The target was a bacterial phosphoesterase, with the sequence: MSDASLVIGLISDTHGQVRADVHRALGGVAFILHAGDVCGDEVLMELDLIAPTIAVRGNCDDPDHPRLVRAIERVERGVRIHVSHGHELGVPTVDRLLAAYDADVIVYGHTHRPLFARAGARLVVNPGAAGPRRFDIVPSVARLTIGAGGAVDVELVELSA

The starting nanobody, numbered sequentially along its chain like the target, was: QVQLVESGGGLVQAGGSLKVSCAASGRDLRIYLTAWFRQAPGKEREFVSGIRDDGRTGYADSVKGRFTISRDNTKNTVSLQMDSLKPEDTAVYYCAARVDELYGTSPLSPALYWGQGTQVTVSS

Predicted starting complex, target first:
Amino acid sequence: MSDASLVIGLISDTHGQVRADVHRALGGVAFILHAGDVCGDEVLMELDLIAPTIAVRGNCDDPDHPRLVRAIERVERGVRIHVSHGHELGVPTVDRLLAAYDADVIVYGHTHRPLFARAGARLVVNPGAAGPRRFDIVPSVARLTIGAGGAVDVELVELSA
Amino acid sequence: QVQLVESGGGLVQAGGSLKVSCAASGRDLRIYLTAWFRQAPGKEREFVSGIRDDGRTGYADSVKGRFTISRDNTKNTVSLQMDSLKPEDTAVYYCAARVDELYGTSPLSPALYWGQGTQVTVSS
């Protein structure tokens, strides 16, 4: 990557659907991290057409799917990133996620509720659910930006109905 | 680099059929994820169908059961057979391709290449 910012797409809980607005919302990202409950090969195909996609297994996913892993561990510009679905913790709270995983950015899904929480220099992120609308929660994705020197920012991007 | 040229668009009556084709030059489509997108006036470009390097296919819900994607390796083309056409299928259809990764384990992905598009118009 250049000395410009690295932008990573965060998406979760697609449940078999990629809304057309995802192509706009994640346009231009370097790659996509999917926090689980992918629920279909067509989802991975569509996301791969936006950017290279790495995905974790959620509770609705085939446990033997060859592209889905239990967790993603990456280092980008010195920033340690963990992705897992969160169902492995039962109810994934911020405190449980921070206790379970030793990373600078912890990305999870499962609850379908967007969440951005800072604990010192550490960040816990749920991008929300990108699939079918649930209750009054607007579907969403997130854009994670890592600047030169490792500064981290996250932006929620709501998807049109 | 791969160059993509779409053909086969035209005017067709509702309920009719049409086949659009995407011819590639420069590279063999057998190693590509190749897809059709479409864009109607005033709307965002949307995914229609894709075919992976290993031949697995995928379809948007709106076209499942009506459209069929296929690849002809001898002609280096990917085609979309469109049956039971509706006026809402009216759009410019674009071919797009990217070298396919079998399991997404590589951080290297080539650019996404686009054709110029071919107009499909379905009259009522």

All structures and effects described here are model-based predictions, and none has been tested experimentally.

## Mutant 1: positions 33 and 59

Consider the binder mutations leucine 33 to asparagine and tyrosine 59 to aspartate. Together they severely weakened predicted binding. Leu33, in CDR1, had packed against the target's Met45, Asp48 and Leu49, while Tyr59, in CDR2, only grazed its Glu42. The mutant could not be placed reliably. A polar amide probably suited the largely hydrophobic patch poorly, and aspartate may have repelled Glu42.

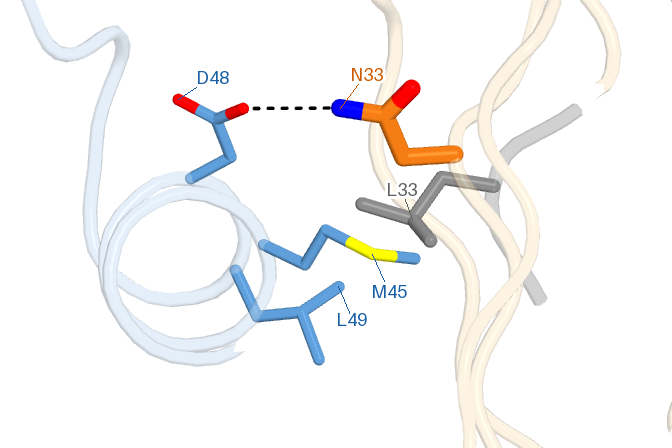
Leucine 33 to asparagine beside target Met45, Asp48 and Leu49, with the old side chain gray, the new one orange and the target's residues blue. The close-ups each come from a single predicted structure, whose polar contacts are dashed; only those that persist from model to model count as bonds in the text.

## Mutant 2: positions 33 and 103

The mutant with leucine 33 to phenylalanine and tyrosine 103 to isoleucine was modelled as a badly compromised binder. No dependable complex emerged. Phenylalanine kept position 33 hydrophobic, but its rigid ring may not have fitted where leucine did. The accompanying mutation removed the CDR3 tyrosine that lay against target Arg67, so neither could be blamed alone.

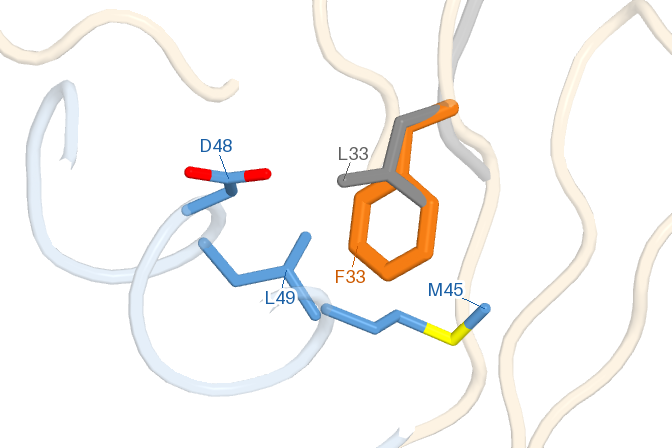
Leucine 33 to phenylalanine, laid onto the earlier pose, with target Met45, Asp48 and Leu49.

## Mutant 3: positions 58 and 104

In predicted binding, the mutant with glycine 58 to isoleucine and glycine 104 to aspartate was heavily impaired. Gly58, in CDR2, had brushed the target's Glu42 and Met45, and Gly104, in CDR3, its Ile54. The mutant's placement was uncertain. Glycine permits close approach and unusual backbone angles, either of which a side chain could have prevented.

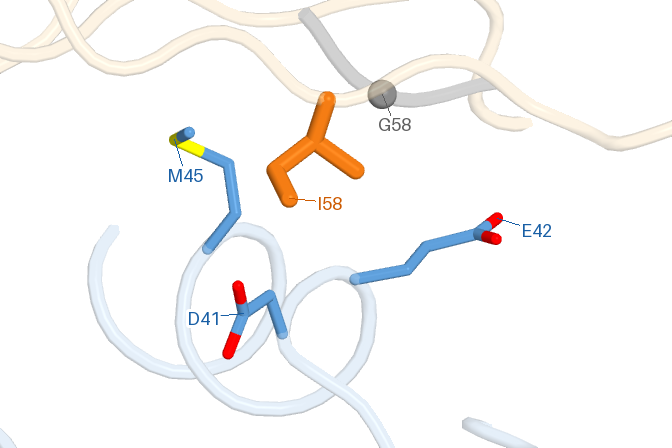
Glycine 58 to isoleucine near target Asp41, Glu42 and Met45.

## Mutant 4: positions 103 and 107

The computed affinity conferred by tyrosine 103 to threonine and proline 107 to lysine exceeded that of the running best, until then the starting design. Tyr103 had rested on target Arg67, whereas Thr103 made no lasting contact, and neither proline nor lysine engaged the target from position 107. These contacts did not explain the gain, though they showed that the tyrosine was dispensable. Both CDR3 mutations were carried forward.

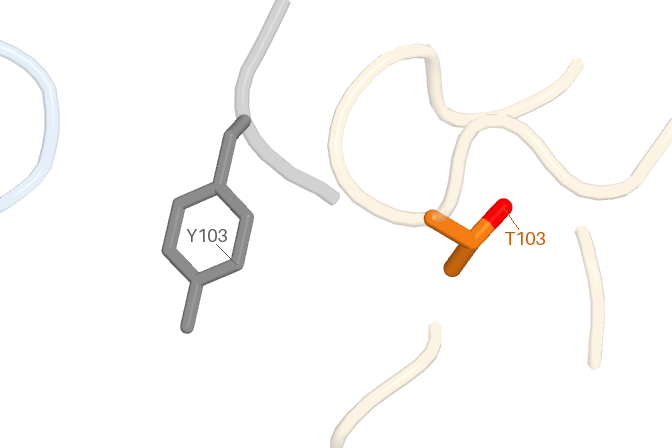
Tyrosine 103 to threonine, with the old binder laid onto the new pose and no target residue close enough to be drawn.

## Mutant 5: positions 35 and 58

Under alanine 35 to histidine and glycine 58 to valine, the binder's expected affinity fell steeply. Ala35, in CDR1, had packed on target Leu49, and Gly58 lay at the edge of Glu42 and Met45. No convincing pose was found. Both mutations added bulk where a very small residue already reached the target, which suggested crowding.

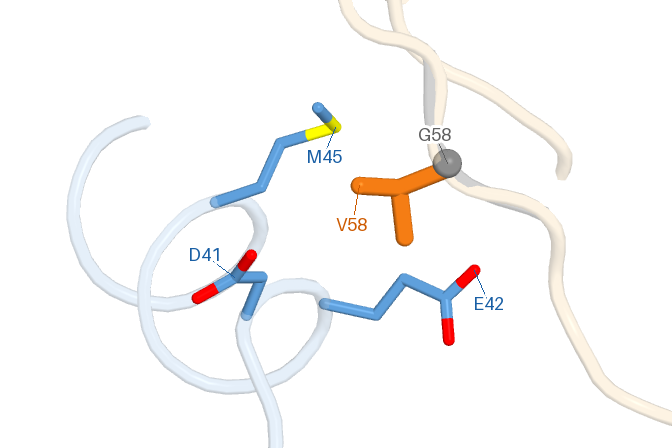
Glycine 58 to valine, laid onto the earlier pose, near target Asp41, Glu42 and Met45.

## Mutant 6: positions 52 and 56

Take next arginine 52 to leucine and arginine 56 to phenylalanine, both in CDR2. The pair did great harm to predicted binding. Arg52 had packed on target Met45 and formed a salt bridge with Asp48, though it sat near the like-charged Arg67. Arg56 had paired with target Asp41. The mutant had no reliable pose, plausibly because neither new side chain could offer these carboxylates a polar partner.

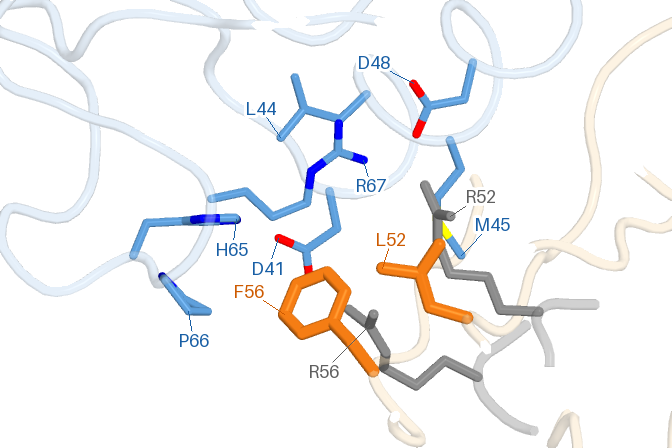
Arginine 52 to leucine and arginine 56 to phenylalanine, with target residues including Asp41, Met45, Asp48 and Arg67.

## Mutant 7: positions 50 and 58

With glycine 50 to threonine and glycine 58 to asparagine, the nanobody behaved in the model as a far poorer binder. It also adopted a different pose. The two CDR2 glycines had lightly touched target Met45, and Gly58 also Glu42. Now Thr50 skimmed the target's Glu46 and Leu49, while Asn58 hydrogen-bonded to the backbone of its Val18 and packed on Ala20. The original arrangement apparently had too little room for these side chains, and the new contacts did not compensate.

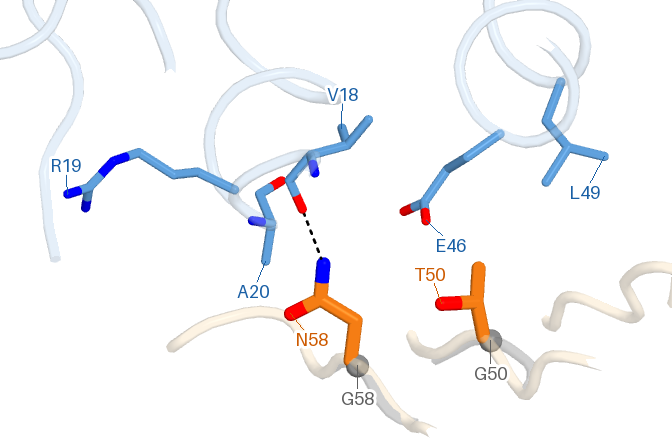
Glycine 58 to asparagine and glycine 50 to threonine, with the old binder laid onto the new pose, near target Val18, Ala20, Glu46 and Leu49.

## Mutant 8: positions 98 and 102

As for binding, the mutant with arginine 98 to tryptophan and leucine 102 to asparagine was predicted to be greatly impaired. In CDR3, Arg98 had packed on target Leu49 and hydrogen-bonded to the backbone of Leu49 and Ile50, while Leu102 lay against target Arg67. The new complex could not be modelled with confidence. Backbone carbonyls at the end of a helix welcome a flexible, positive hydrogen-bond donor, a role tryptophan probably could not fill.

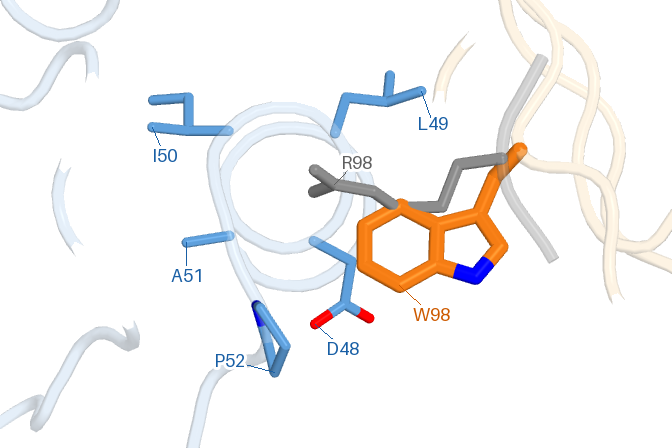
Arginine 98 to tryptophan, laid onto the earlier pose, beside target residues Asp48 through Pro52.

## Mutant 9: positions 33 and 57

The affinity predicted for leucine 33 to phenylalanine with threonine 57 to valine trailed far behind that of the running best. Leu33 had still been seated on the target's Met45, Asp48 and Leu49, whereas Thr57, in CDR2, only glanced off Glu42 and Met45. Again there was no trustworthy pose. Phe33 had now fared badly with two different partners, strengthening the suspicion that the ring fitted poorly.

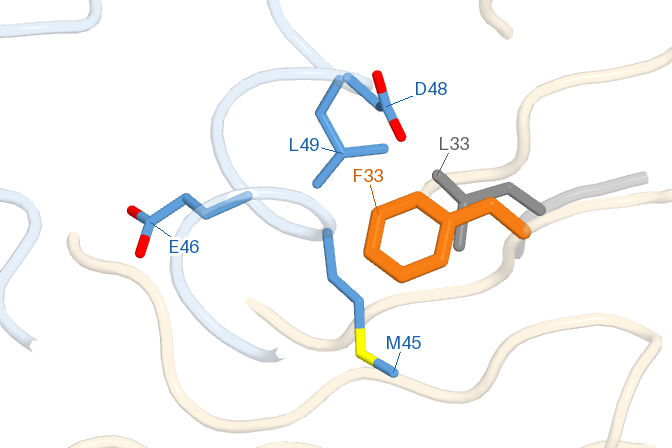
Leucine 33 to phenylalanine with target Met45, Glu46, Asp48 and Leu49.

## Mutant 10: positions 56 and 98

Under arginine 56 to asparagine and arginine 98 to histidine, computed affinity dropped sharply. The arginines had supplied the salt bridge to target Asp41 and the hydrogen bonds to the backbone of its Leu49 and Ile50, and the mutant found no secure placement. Both replacements were polar, but shorter and largely uncharged, suggesting that polarity could not substitute for reach and charge.

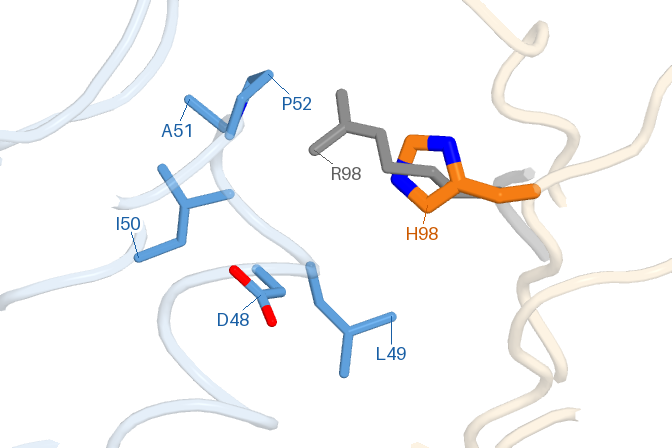
Arginine 98 to histidine, laid onto the earlier pose, beside target residues Asp48 through Pro52.

## Mutant 11: positions 56 and 59

Consider now arginine 56 to tryptophan and tyrosine 59 to asparagine. They reduced predicted binding considerably. Trp56 exchanged the salt bridge with target Asp41 for packing on Asp41, Leu44, Met45 and Arg67. Tyr59 had made a hydrogen bond involving backbone with target Glu42, which Asn59 scarcely reached.

Elsewhere, binder Phe37 gained packing on target Glu46 and binder Asp54 paired with Arg67, but binder Phe47 left Leu49 and binder Asp61 approached the like-charged Glu42. The added contacts seemingly did not repay these costs.

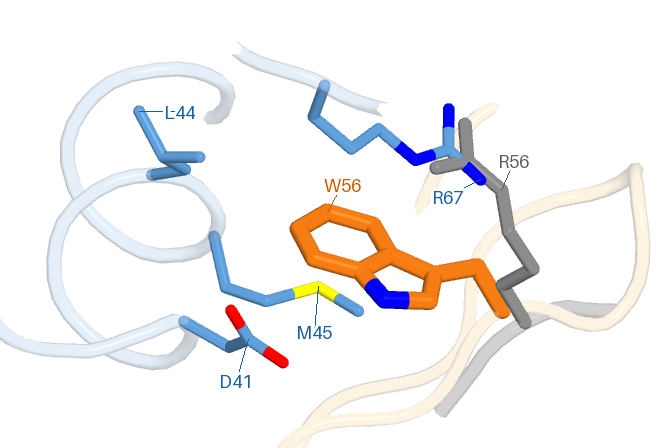
Arginine 56 to tryptophan, with the old binder laid onto the new pose, beside target Asp41, Leu44, Met45 and Arg67.

## Mutant 12: positions 50 and 58

The mutant with glycine 50 to serine and glycine 58 to arginine emerged as a much weaker predicted binder. The glycines' slight contact with the target helix around Met45 gave way to an unresolved pose. Although arginine might have complemented target Glu42, every replacement of Gly58, whether hydrophobic, polar or charged, had accompanied a large loss. Lack of space was the simplest inference, though none was tested alone.

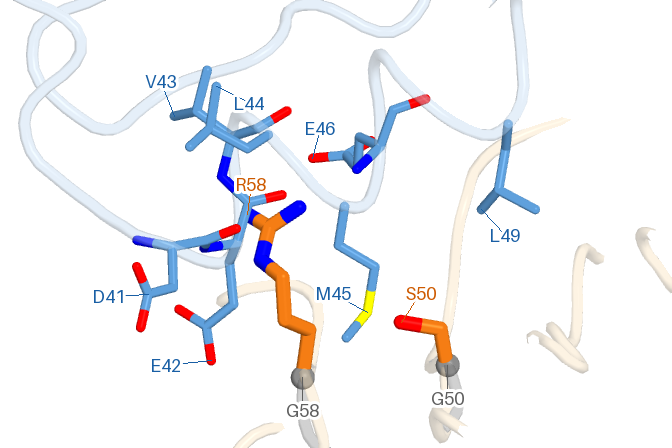
Glycine 58 to arginine and glycine 50 to serine, laid onto the earlier pose, near target residues including Glu42, Met45, Glu46 and Leu49.

## Mutant 13: positions 52 and 104

In modelled binding, the mutant with arginine 52 to tyrosine and glycine 104 to proline was improved. Tyr52 gave up the salt bridge to target Asp48, but packed on Met45 and Asp48 and hydrogen-bonded to both Asp48 and Arg67. A neutral ring bearing a hydroxyl plausibly suited these opposite charges, avoiding arginine's repulsion while keeping the polar bonding that leucine lacked. Position 104 had no persistent contact before or after, though proline may have stiffened CDR3.

Binder Phe37 gained target Glu46, and binder Phe47 traded Leu49 for Glu42. The binder's Arg98 lost its bonds to the Leu49 and Ile50 backbone, and its Arg56 came near target Arg67. Both mutations joined the running best, their contributions unseparated.

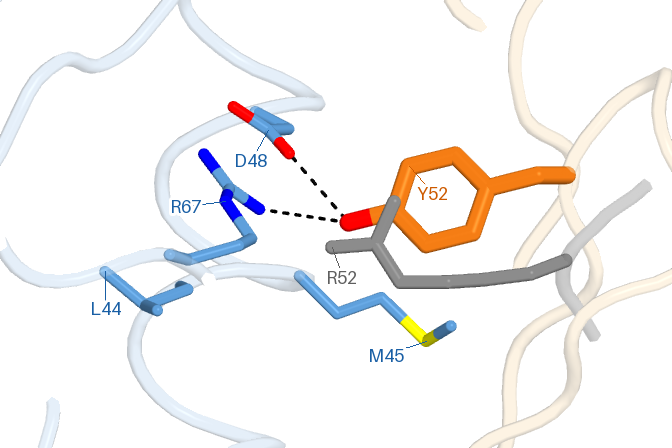
Arginine 52 to tyrosine with target Leu44, Met45, Asp48 and Arg67.

## Mutant 14: positions 33 and 98

The expected affinity with leucine 33 to isoleucine and arginine 98 to glycine lay far below that of the running best. The pose shifted, and Ile33 kept the target's Asp48 and Leu49 but lost Met45. Arg98 had by then been bonded to the Asp48 backbone and packed on Leu49 and Pro52, whereas Gly98 hardly met Leu49. Losing that anchor probably mattered, and leucine's particular shape may have too.

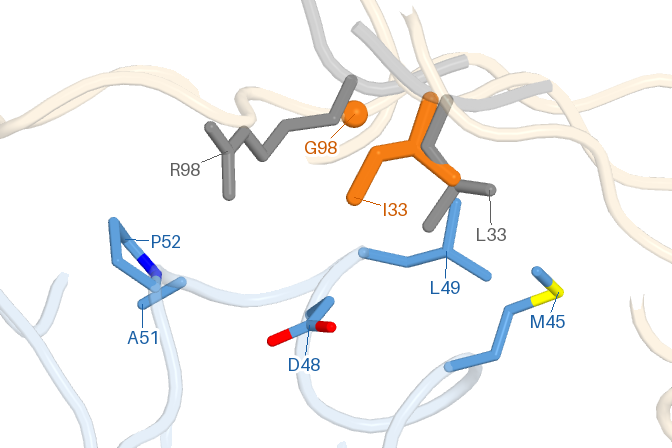
Leucine 33 to isoleucine and arginine 98 to glycine, with target Met45, Asp48, Leu49, Ala51 and Pro52.

## Mutant 15: positions 105 and 112

Under threonine 105 to glutamate and leucine 112 to valine, both in CDR3, predicted affinity moved upward. Neither residue at position 105 held a contact. Leu112 had packed on target Leu49, while the smaller Val112 met both Leu49 and Ile50. Binder Ala96 gained Leu49 as Ala35 lost it, Arg98 gained target Ala51, and Arg56 was no longer close to target Arg67. Valine may have let the loop settle more snugly, although its effect was not isolated. Both mutations were kept.

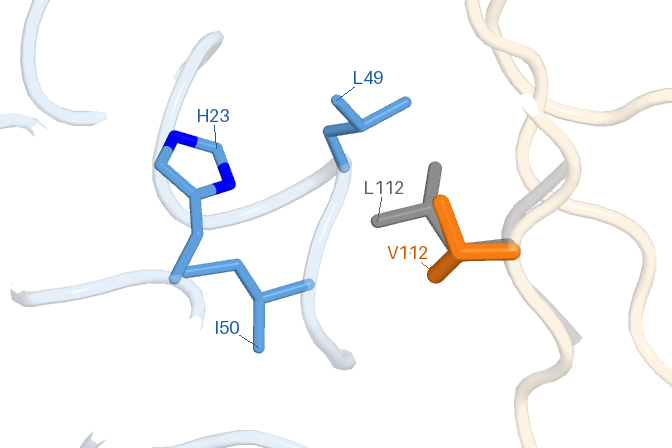
Leucine 112 to valine with target His23, Leu49 and Ile50.

## What the predictions favored

Mutant 15 was the best design overall, with a confidently modelled interface and far better predicted binding than the start. It combined the mutations of mutants 4, 13 and 15 in the sequence: QVQLVESGGGLVQAGGSLKVSCAASGRDLRIYLTAWFRQAPGKEREFVSGIYDDGRTGYADSVKGRFTISRDNTKNTVSLQMDSLKPEDTAVYYCAARVDELTPESKLSPAVYWGQGTQVTVSS

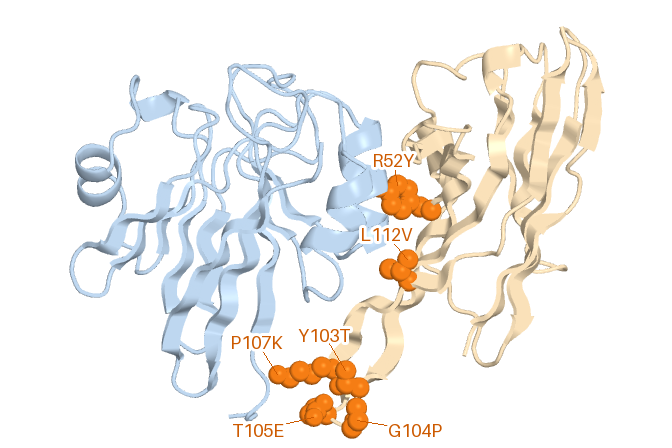
The final complex, with the target pale blue, the binder pale orange and side chains that differ from the start as orange spheres.

The predictions favored hydrophobic cover for the target helix bearing Met45, Leu49 and Ile50. The binder's Leu33, Ala96 and Val112 supplied it, along with framework Phe37 and Phe47, while Pro110 lay on the adjoining target Ala51 and Pro52. Polar groups were favored at the margins: a neutral, hydrogen-bonding aromatic at binder position 52 between target Asp48 and Arg67, and a long, positive donor at position 98 for the target backbone.

Because mutations came in pairs, the cautions remained inferences. The models favored keeping Leu33, Arg56 and Arg98, avoiding bulk at binder positions 35, 50 and 58, and avoiding a purely hydrophobic residue at 52.